The surface that this minibinder covered on its target, a Bro-N domain-containing protein from Enterobacterales, was mostly helical, with exposed aromatic and aliphatic side chains among charged ones. The structures and outcomes described here were all computed, so experiments might tell a different story.

The target sequence: MAALSIQPISFSFRETHDIRIHLINAEPWFCLKDVCEVLTVDRTSRLLRELDRKGWANCHTSTEGGEQQLVYVNEPNLYRIIFRSNKPEAKQFQNWVFDDVLPTIK

The starting binder, 83 residues long: SENRELADILYAAFQLAKEGNEEEARNMLKEAFDKYPDNPNLRRFAKILYEIYQDAASREDPEEYKIFKAISTDVLERFLASQ

The two are predicted to dock like this:
């Protein structure tokens, strides 16, 4: 079995965005591109420099355009992104994590 | 729901910390801990906050994490120790 073969689960955020999530050792890792689309973050490489390096990684992801390496962030890094955001969607995103994501992965 | 109420309280506490209202932010976290001490999402979140605080305390650039430092208190440590 290839240890790099990871199938993300897509969760719907407010029926307007899909957020891809990998479960790694029963922990959620969130597709950074999808998070940044919700929170309107334009410069993901700059954002990564502000995050904990141990809390993000590239994962192979099958997409409609073929296989790509996409960045995923763990829960601590997600909260860093959410709480730094001034967007009103950040509150709704945190509500979604607590109401929909965490109960599902338990 | 309990989880939605918790998320609202936690978000408000972090907004207060960003504004420099450290005591008010800590009081809101204490309120959440006192109100829902057995909620597993809150306990998971508290463990994550403690890890972020410990990391921020050890980093060369603690200013990036001053929000997390502002709300990291003995209240958080006592809550985690209560289990």
């Amino acid at each position: 079995m290839a240890a790099l073969s990871i199938q993300p689960i897509s969760f719907s955020f407010r029926e307007t965005h899909d957020i891809r999530i990998h479960l790694i050792n029963a922990e959620p890792w969130f597709c950074l591109k999808d998070v940044c689309e919700v929170l309107t973050v334009d410069r993901t490489s700059r954002l990564l420099r502000e995050l904990d390096r141990k809390g993000w990684a590239n994962c192979h992801t099958s997409t409609e355009g073929g296989e790509q390496q996409l960045v995923y962030v763990n829960e601590p890094n997600l909260y860093r992104i959410i709480f730094r955001s001034n967007k009103p969607e950040a509150k709704q995103f945190q509500n979604w994590v607590f109401d929909d994501v965490l109960p599902t992965i338990k | 729901s309990e989880n939605r109420e918790l998320a609202d309280i936690l978000y408000a506490a972090f907004q207060l910390a960003k504004e420099g209202n450290e005591e008010e932010a800590r009081n809101m976290l204490k309120e959440a801990f006192d109100k829902y001490p057995d909620n597993p999402n809150l306990r998971r979140f508290a463990k994550i906050l403690y890890e972020i605080y410990q990391d921020a305390a050890s980093r060369e650039d603690p200013e990036e994490y001053k929000i997390f430092k502002a709300i990291s208190t003995d209240v958080l440590e006592r809550f985690l120790a209560s289990q």

The binder's helix 1 lay along the target from Phe83 to Asp99, while its helix 3 crossed the target's Glu75, Pro76, Tyr79 and Arg80. Both helices reached the target's Phe98. Every change below was made in the binder and judged against the running best, initially the starting design.

The first round tried Ile48→Met/Arg59→Val/Phe68→Trp. In helix 3, Ile48 had rested against the target's Glu75, Pro76 and Tyr79, and Arg59 had sat near the like charge of its Arg80. Phe68, in helix 4, had grazed the target's Phe83. The variant scored below the start and was dropped. It could not be placed reliably on the target, so neither new contacts nor a culprit could be identified.

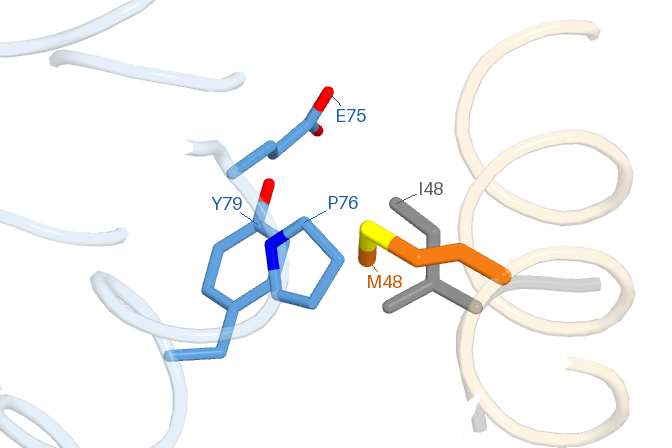
Ile48→Met beside the target's Glu75, Pro76 and Tyr79, with the old side chain in gray, the new one in orange and target residues in blue. Only one of the repeated predictions is pictured each time, with dashes for its possible hydrogen bonds; the text counts only contacts that most of the models share.

Next came Asn41→Val in helix 3, where the asparagine had touched the target's Phe98 and Leu102 and hydrogen-bonded to the Phe98 backbone. This change was predicted to boost binding and became part of the running best. Valine gave up the hydrogen bond but kept both neighbors, whose nonpolar side chains probably suited it better than an amide. Elsewhere, the binder's Glu64 gained a salt bridge to the target's Arg84.

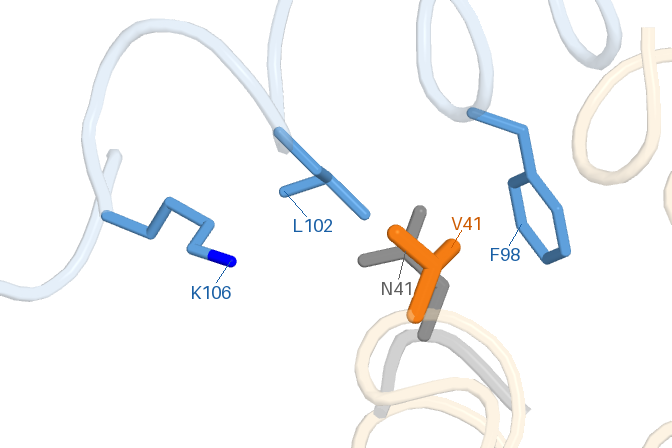
Asn41→Val with the target's Phe98, Leu102 and Lys106.

Phe14→Val altered a helix 1 residue that had leaned on the target's Phe83. The result was superior by the score and was carried forward. Valine still met Phe83, and the binder's Tyr11 now also reached the target's Gln94. A compact hydrophobic group may have let the helix settle more comfortably than a ring did.

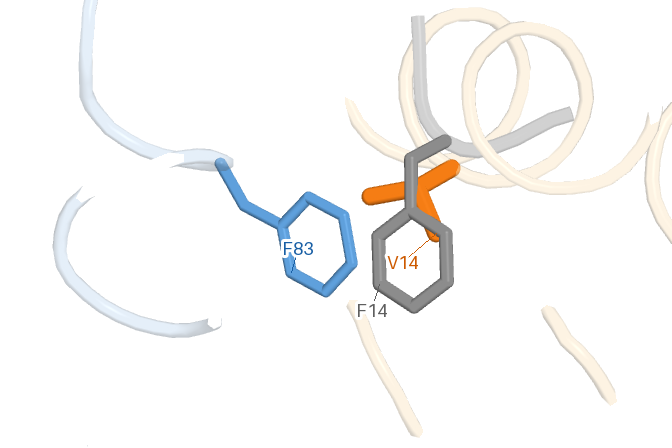
Phe14→Val next to the target's Phe83.

The fourth round combined Tyr11→Phe/Ile48→Val/Gln54→Ser. Tyr11 had lain against the target's Ile82, Ala90, Lys91 and Gln94, and Ile48 against its Glu75, Pro76 and Tyr79, while Gln54 had no lasting partner. Together the changes were predicted to diminish binding and were discarded. Phe11 lost Ile82, Val48 kept the same neighbors with less bulk, and Ser54 stayed clear. The binder's Asn3 and Leu6 also stopped nestling against the target's Phe98. Looser packing was a plausible cause, though no single change could be blamed.

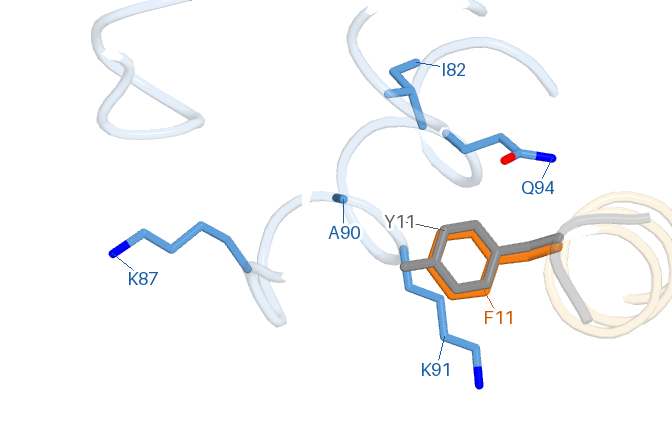
Tyr11→Phe among the target's Ile82, Lys87, Ala90, Lys91 and Gln94.

Arg4→Trp/Ala7→Asn/Phe45→Ile involved both contacting helices. Arg4 had formed a salt bridge with the target's Asp99, Ala7 had fitted against its Gln94, Asn95 and Phe98, and Phe45 had spanned its Tyr79, Phe83 and Phe98. This design scored far below the running best. Trp4 and Asn7 made hydrogen bonds to Asp99 and Asn95 respectively, but Ile45 reached only Phe98, and the binder's Ser1 and Asn3 lost their hydrogen bonds. Reduced aromatic contact and crowding beneath helix 1 could both have contributed.

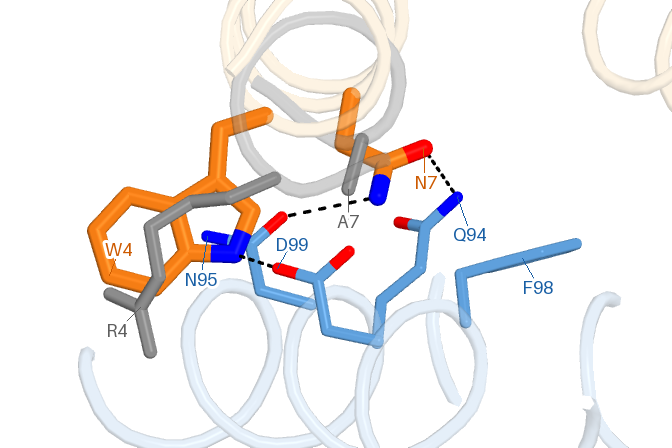
Ala7→Asn and Arg4→Trp facing the target's Gln94, Asn95, Phe98 and Asp99.

In the sixth round, Ile52→Arg replaced a helix 3 side chain that had covered the target's Pro76 and Arg80. It proved inferior by the score and was not kept. The arginine left Pro76 and brought a positive charge up to Arg80, where repulsion was likely. The binder's Glu64 also lost its salt bridge, and its Phe68 parted from the target's Phe83.

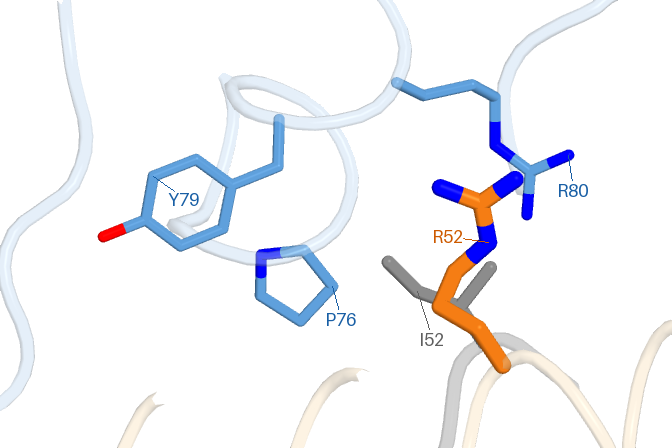
Ile52→Arg near the target's Pro76, Tyr79 and Arg80.

Tyr11→Trp enlarged the ring that had contacted the target's Ile82, Ala90, Lys91 and Gln94. The variant scored below the running best, so tyrosine stayed. Tryptophan traded Ile82 for Phe83, while the binder's Leu6 came away from the target's Phe98. The bigger ring may have nudged helix 1 out of place.

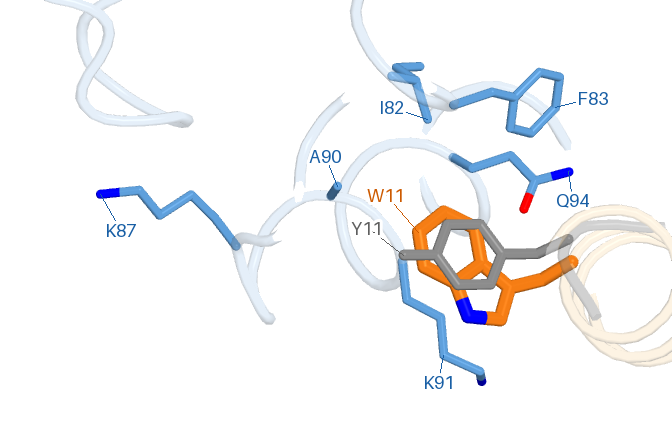
Tyr11→Trp with the target's Ile82, Phe83, Lys87, Ala90, Lys91 and Gln94.

The eighth round introduced Leu10→Ser/Ala12→Asp/Phe45→Trp. Leu10 had touched the target's Phe98, Ala12 had made no consistent contact, and Phe45 had bridged the target's Tyr79, Phe83 and Phe98. The combination was predicted to boost binding, and all three changes entered the running best. Ser10 remained against Phe98, Asp12 formed a salt bridge with the target's Lys91, and Trp45 lay against Tyr79 and Phe98. The binder's Arg59 also gained hydrogen bonds to the backbone of the target's Glu50 and Leu51. The charge pair or the broader ring might have helped, but neither was tested alone.

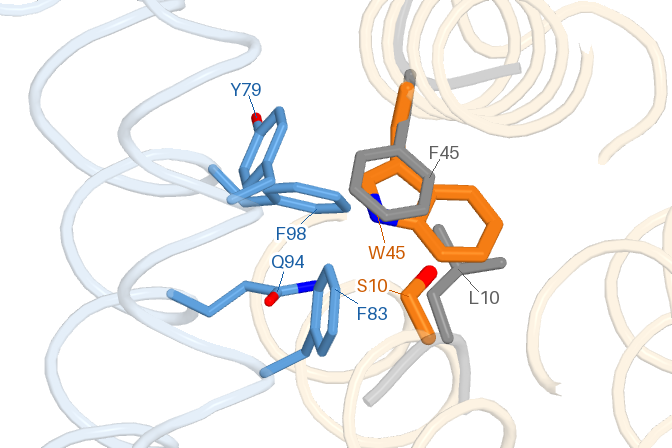
Phe45→Trp and Leu10→Ser with the target's Tyr79, Phe83, Gln94 and Phe98.

Arg44→Lys/Arg59→Ala/Asp61→Glu then varied charged positions. Arg44 had paired with the target's Glu27 and Glu75 and touched its Leu102, near its Lys106. Arg59 had held the backbone of the target's Glu50 and Leu51, and the loop residue Asp61 had paired with its Arg84. By the score this design was inferior, and it was set aside. Lys44 preserved the salt bridges but lost Leu102, while Ala59 and Glu61 no longer engaged the target. These combined losses probably outweighed any relief from like-charge repulsion.

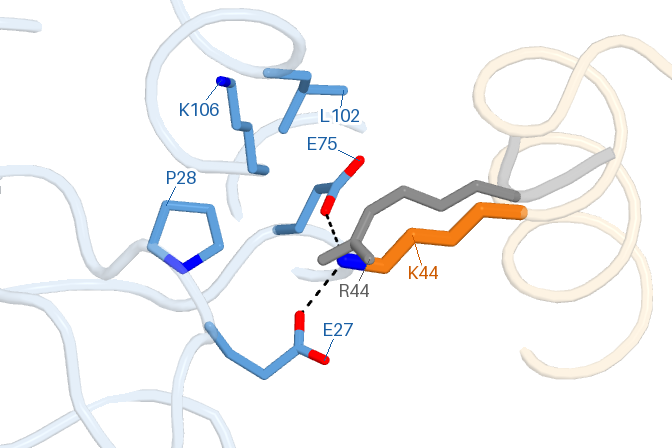
Arg44→Lys among the target's Glu27, Pro28, Glu75, Leu102 and Lys106.

The tenth round tested Tyr11→Phe by itself, with the tyrosine now resting on the target's Ile82, Ala90 and Lys91. The score was about level, and the running best stood. Phenylalanine kept those neighbors and added Gln94, suggesting that the ring mattered more than the hydroxyl. This also hinted that the fourth round's decline came from the other changes, although the background had since altered.

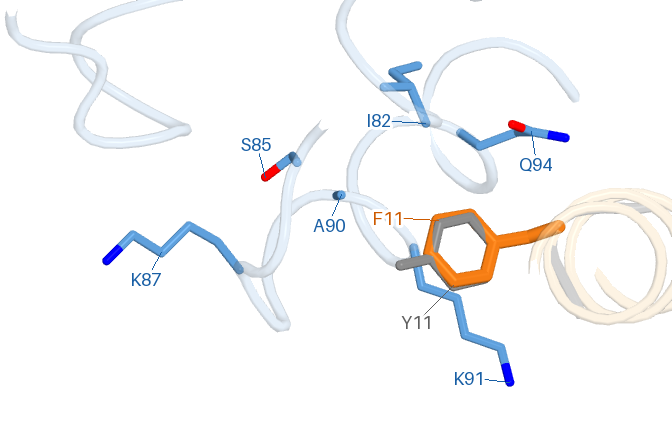
Tyr11→Phe beside the target's Ile82, Ser85, Lys87, Ala90, Lys91 and Gln94.

Tyr11→Phe/Glu51→Ala/Ile52→Arg followed. Tyr11 had the same partners as before, the binder's Glu51 had no regular partner, and its Ile52 had covered the target's Pro76 and Arg80. The trio was predicted to diminish binding and was rejected. Phe11 again added Gln94, and Ala51 stayed off the target. Arg52 hydrogen-bonded to the Pro76 backbone but still sat beside Arg80, and the binder's Arg59 lost its backbone bonds. Given the earlier single changes, Arg52 was the likeliest cause.

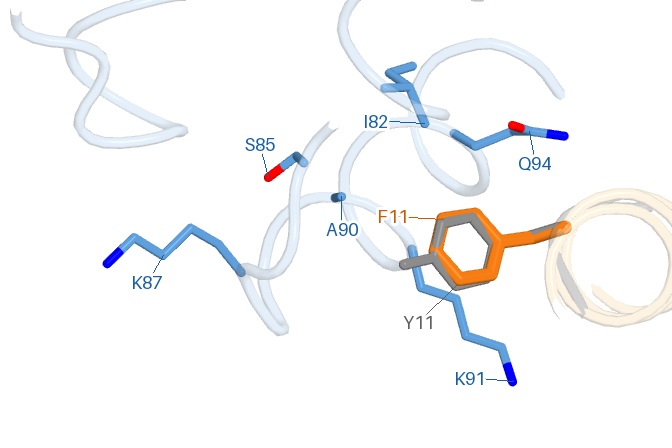
Tyr11→Phe, one of this round's changes, with the target's Ile82, Ser85, Lys87, Ala90, Lys91 and Gln94.

In the twelfth round, Leu6→Tyr swapped a helix 1 residue lying against the target's Phe98. The design was far inferior by the score, and leucine was retained. Tyrosine still touched Phe98, but the binder's Asn3 and Ser10 lost contact with it, including the Asn3 hydrogen bond to its backbone. The bulkier side chain seemed to displace its neighbors from that ring.

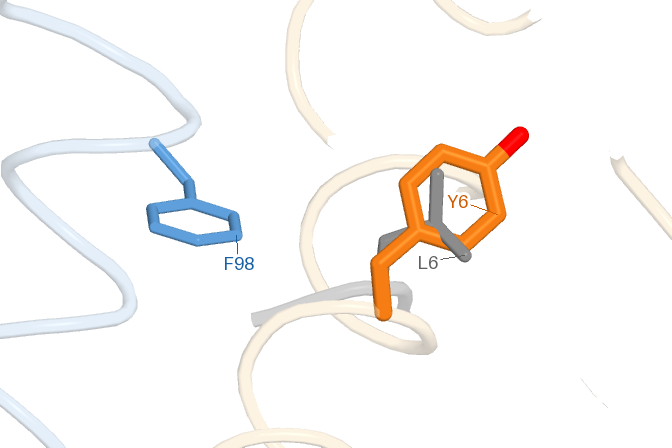
Leu6→Tyr against the target's Phe98.

Arg4→Lys kept the positive charge at a position that had paired with the target's Asp99. Predicted binding was essentially unchanged, so arginine remained. Lys4 lost the salt bridge and instead touched the target's Asn95, with a hydrogen bond from its own backbone. Either the exposed salt bridge contributed little or the new contact made up for it.

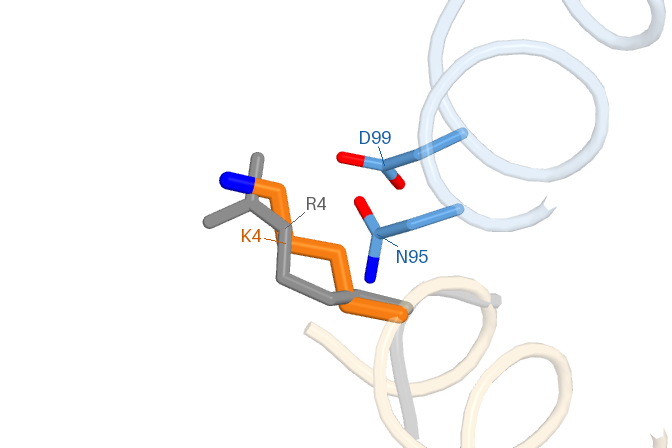
Arg4→Lys near the target's Asn95 and Asp99.

The fourteenth round brought Ala7→Ile/Val14→Thr/Ile67→Phe. Ala7 had sat against the target's Gln94, Asn95 and Phe98, Val14 against its Phe83, and Ile67 of helix 4 had only brushed Phe83. These changes were predicted to diminish binding greatly, and none was kept. Ile7 lost Asn95, Thr14 still met Phe83, and Phe67 made no lasting contact. The binder's Asn3 came away from the target's Phe98 and Asp99. Extra bulk at position 7 may have lifted that end of the helix, though the other changes could not be excluded.

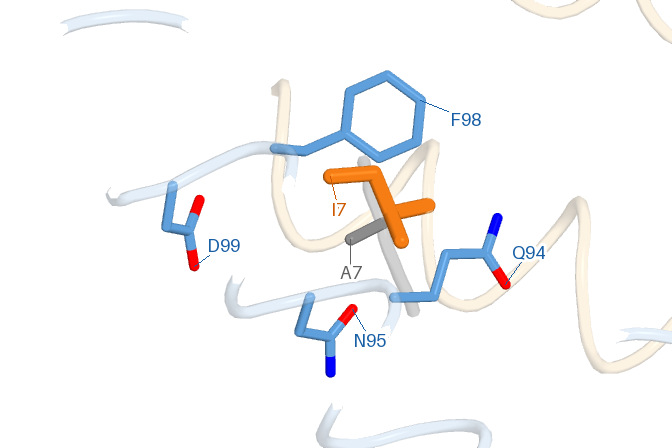
Ala7→Ile facing the target's Gln94, Asn95, Phe98 and Asp99.

Lys47→Ile concerned a helix 3 residue with no persistent partner on the target. It scored about the same as the running best and was not adopted. Isoleucine stayed out of the interface too, which probably explained the indifference, although the binder's Ser10 shifted from the target's Phe98 to its Gln94.

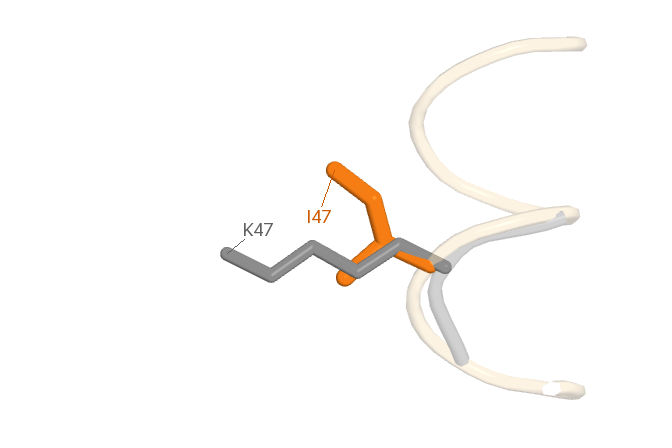
Lys47→Ile, with no target residue close enough to be drawn.

Asp61→Asn removed the charge from the loop residue that had paired with the target's Arg84. The score hardly moved, and aspartate stayed. Asparagine only skimmed the target's Glu50 and Arg84, so this salt bridge appeared dispensable, perhaps because the binder's Glu64 also paired with Arg84.

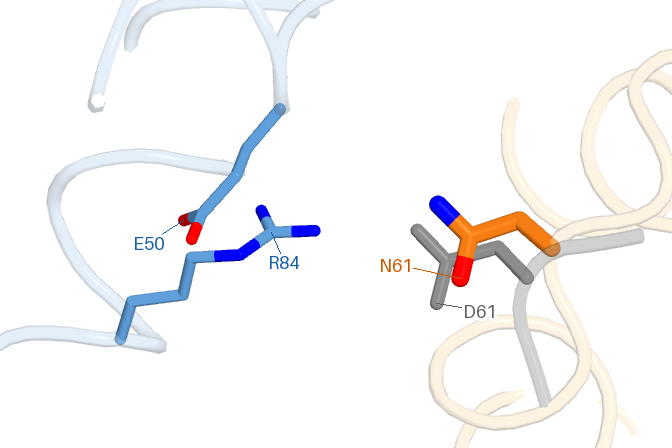
Asp61→Asn near the target's Glu50 and Arg84.

Val14→Gly removed the side chain that had met the target's Phe83. The variant scored below the running best and was abandoned. Glycine scarcely reached Phe83, although the binder's Trp45 now touched it. Glycine likely left a gap and made the helix less stable, so the earlier gain from shrinking this residue had a limit.

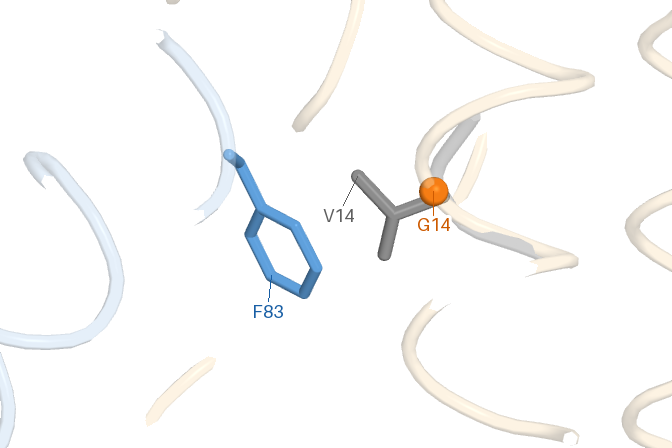
Val14→Gly next to the target's Phe83.

The best design overall was therefore the one from the eighth round, carrying Leu10→Ser/Ala12→Asp/Phe14→Val/Asn41→Val/Phe45→Trp. It scored far above the start, and its interface was predicted with confidence.

Its sequence: SENRELADISYDAVQLAKEGNEEEARNMLKEAFDKYPDNPVLRRWAKILYEIYQDAASREDPEEYKIFKAISTDVLERFLASQ

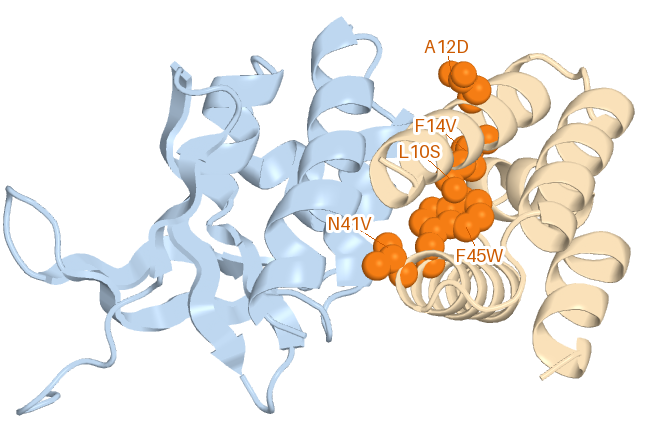
The whole final complex, with the target in pale blue, the binder in pale orange and the side chains that differ from the start as orange spheres.

For this target, the predictions favored a close nonpolar fit around its Phe98, Tyr79 and Phe83. On the binder, that meant valine at 41, a compact hydrophobic residue at 14, tyrosine or phenylalanine at 11, leucine at 6 and isoleucine at 52. Alanine at 7, a large aromatic at 45 and isoleucine at 48 also appeared preferred, though only from combined changes. Around this core, the best design set Arg44 against the target's Glu27 and Glu75, Asp12 against its Lys91, and Arg59 against the backbone of its Glu50 and Leu51, while positions 4, 47 and 61 tolerated the substitutions tried alone. The predictions disfavored bulkier rings at 6 and 11, glycine at 14 and a positive charge at 52 beside the target's Arg80. Above all, they favored keeping the start of helix 1 seated on the target's Phe98, since every large drop came with the loss of the binder's Asn3 hydrogen bond there.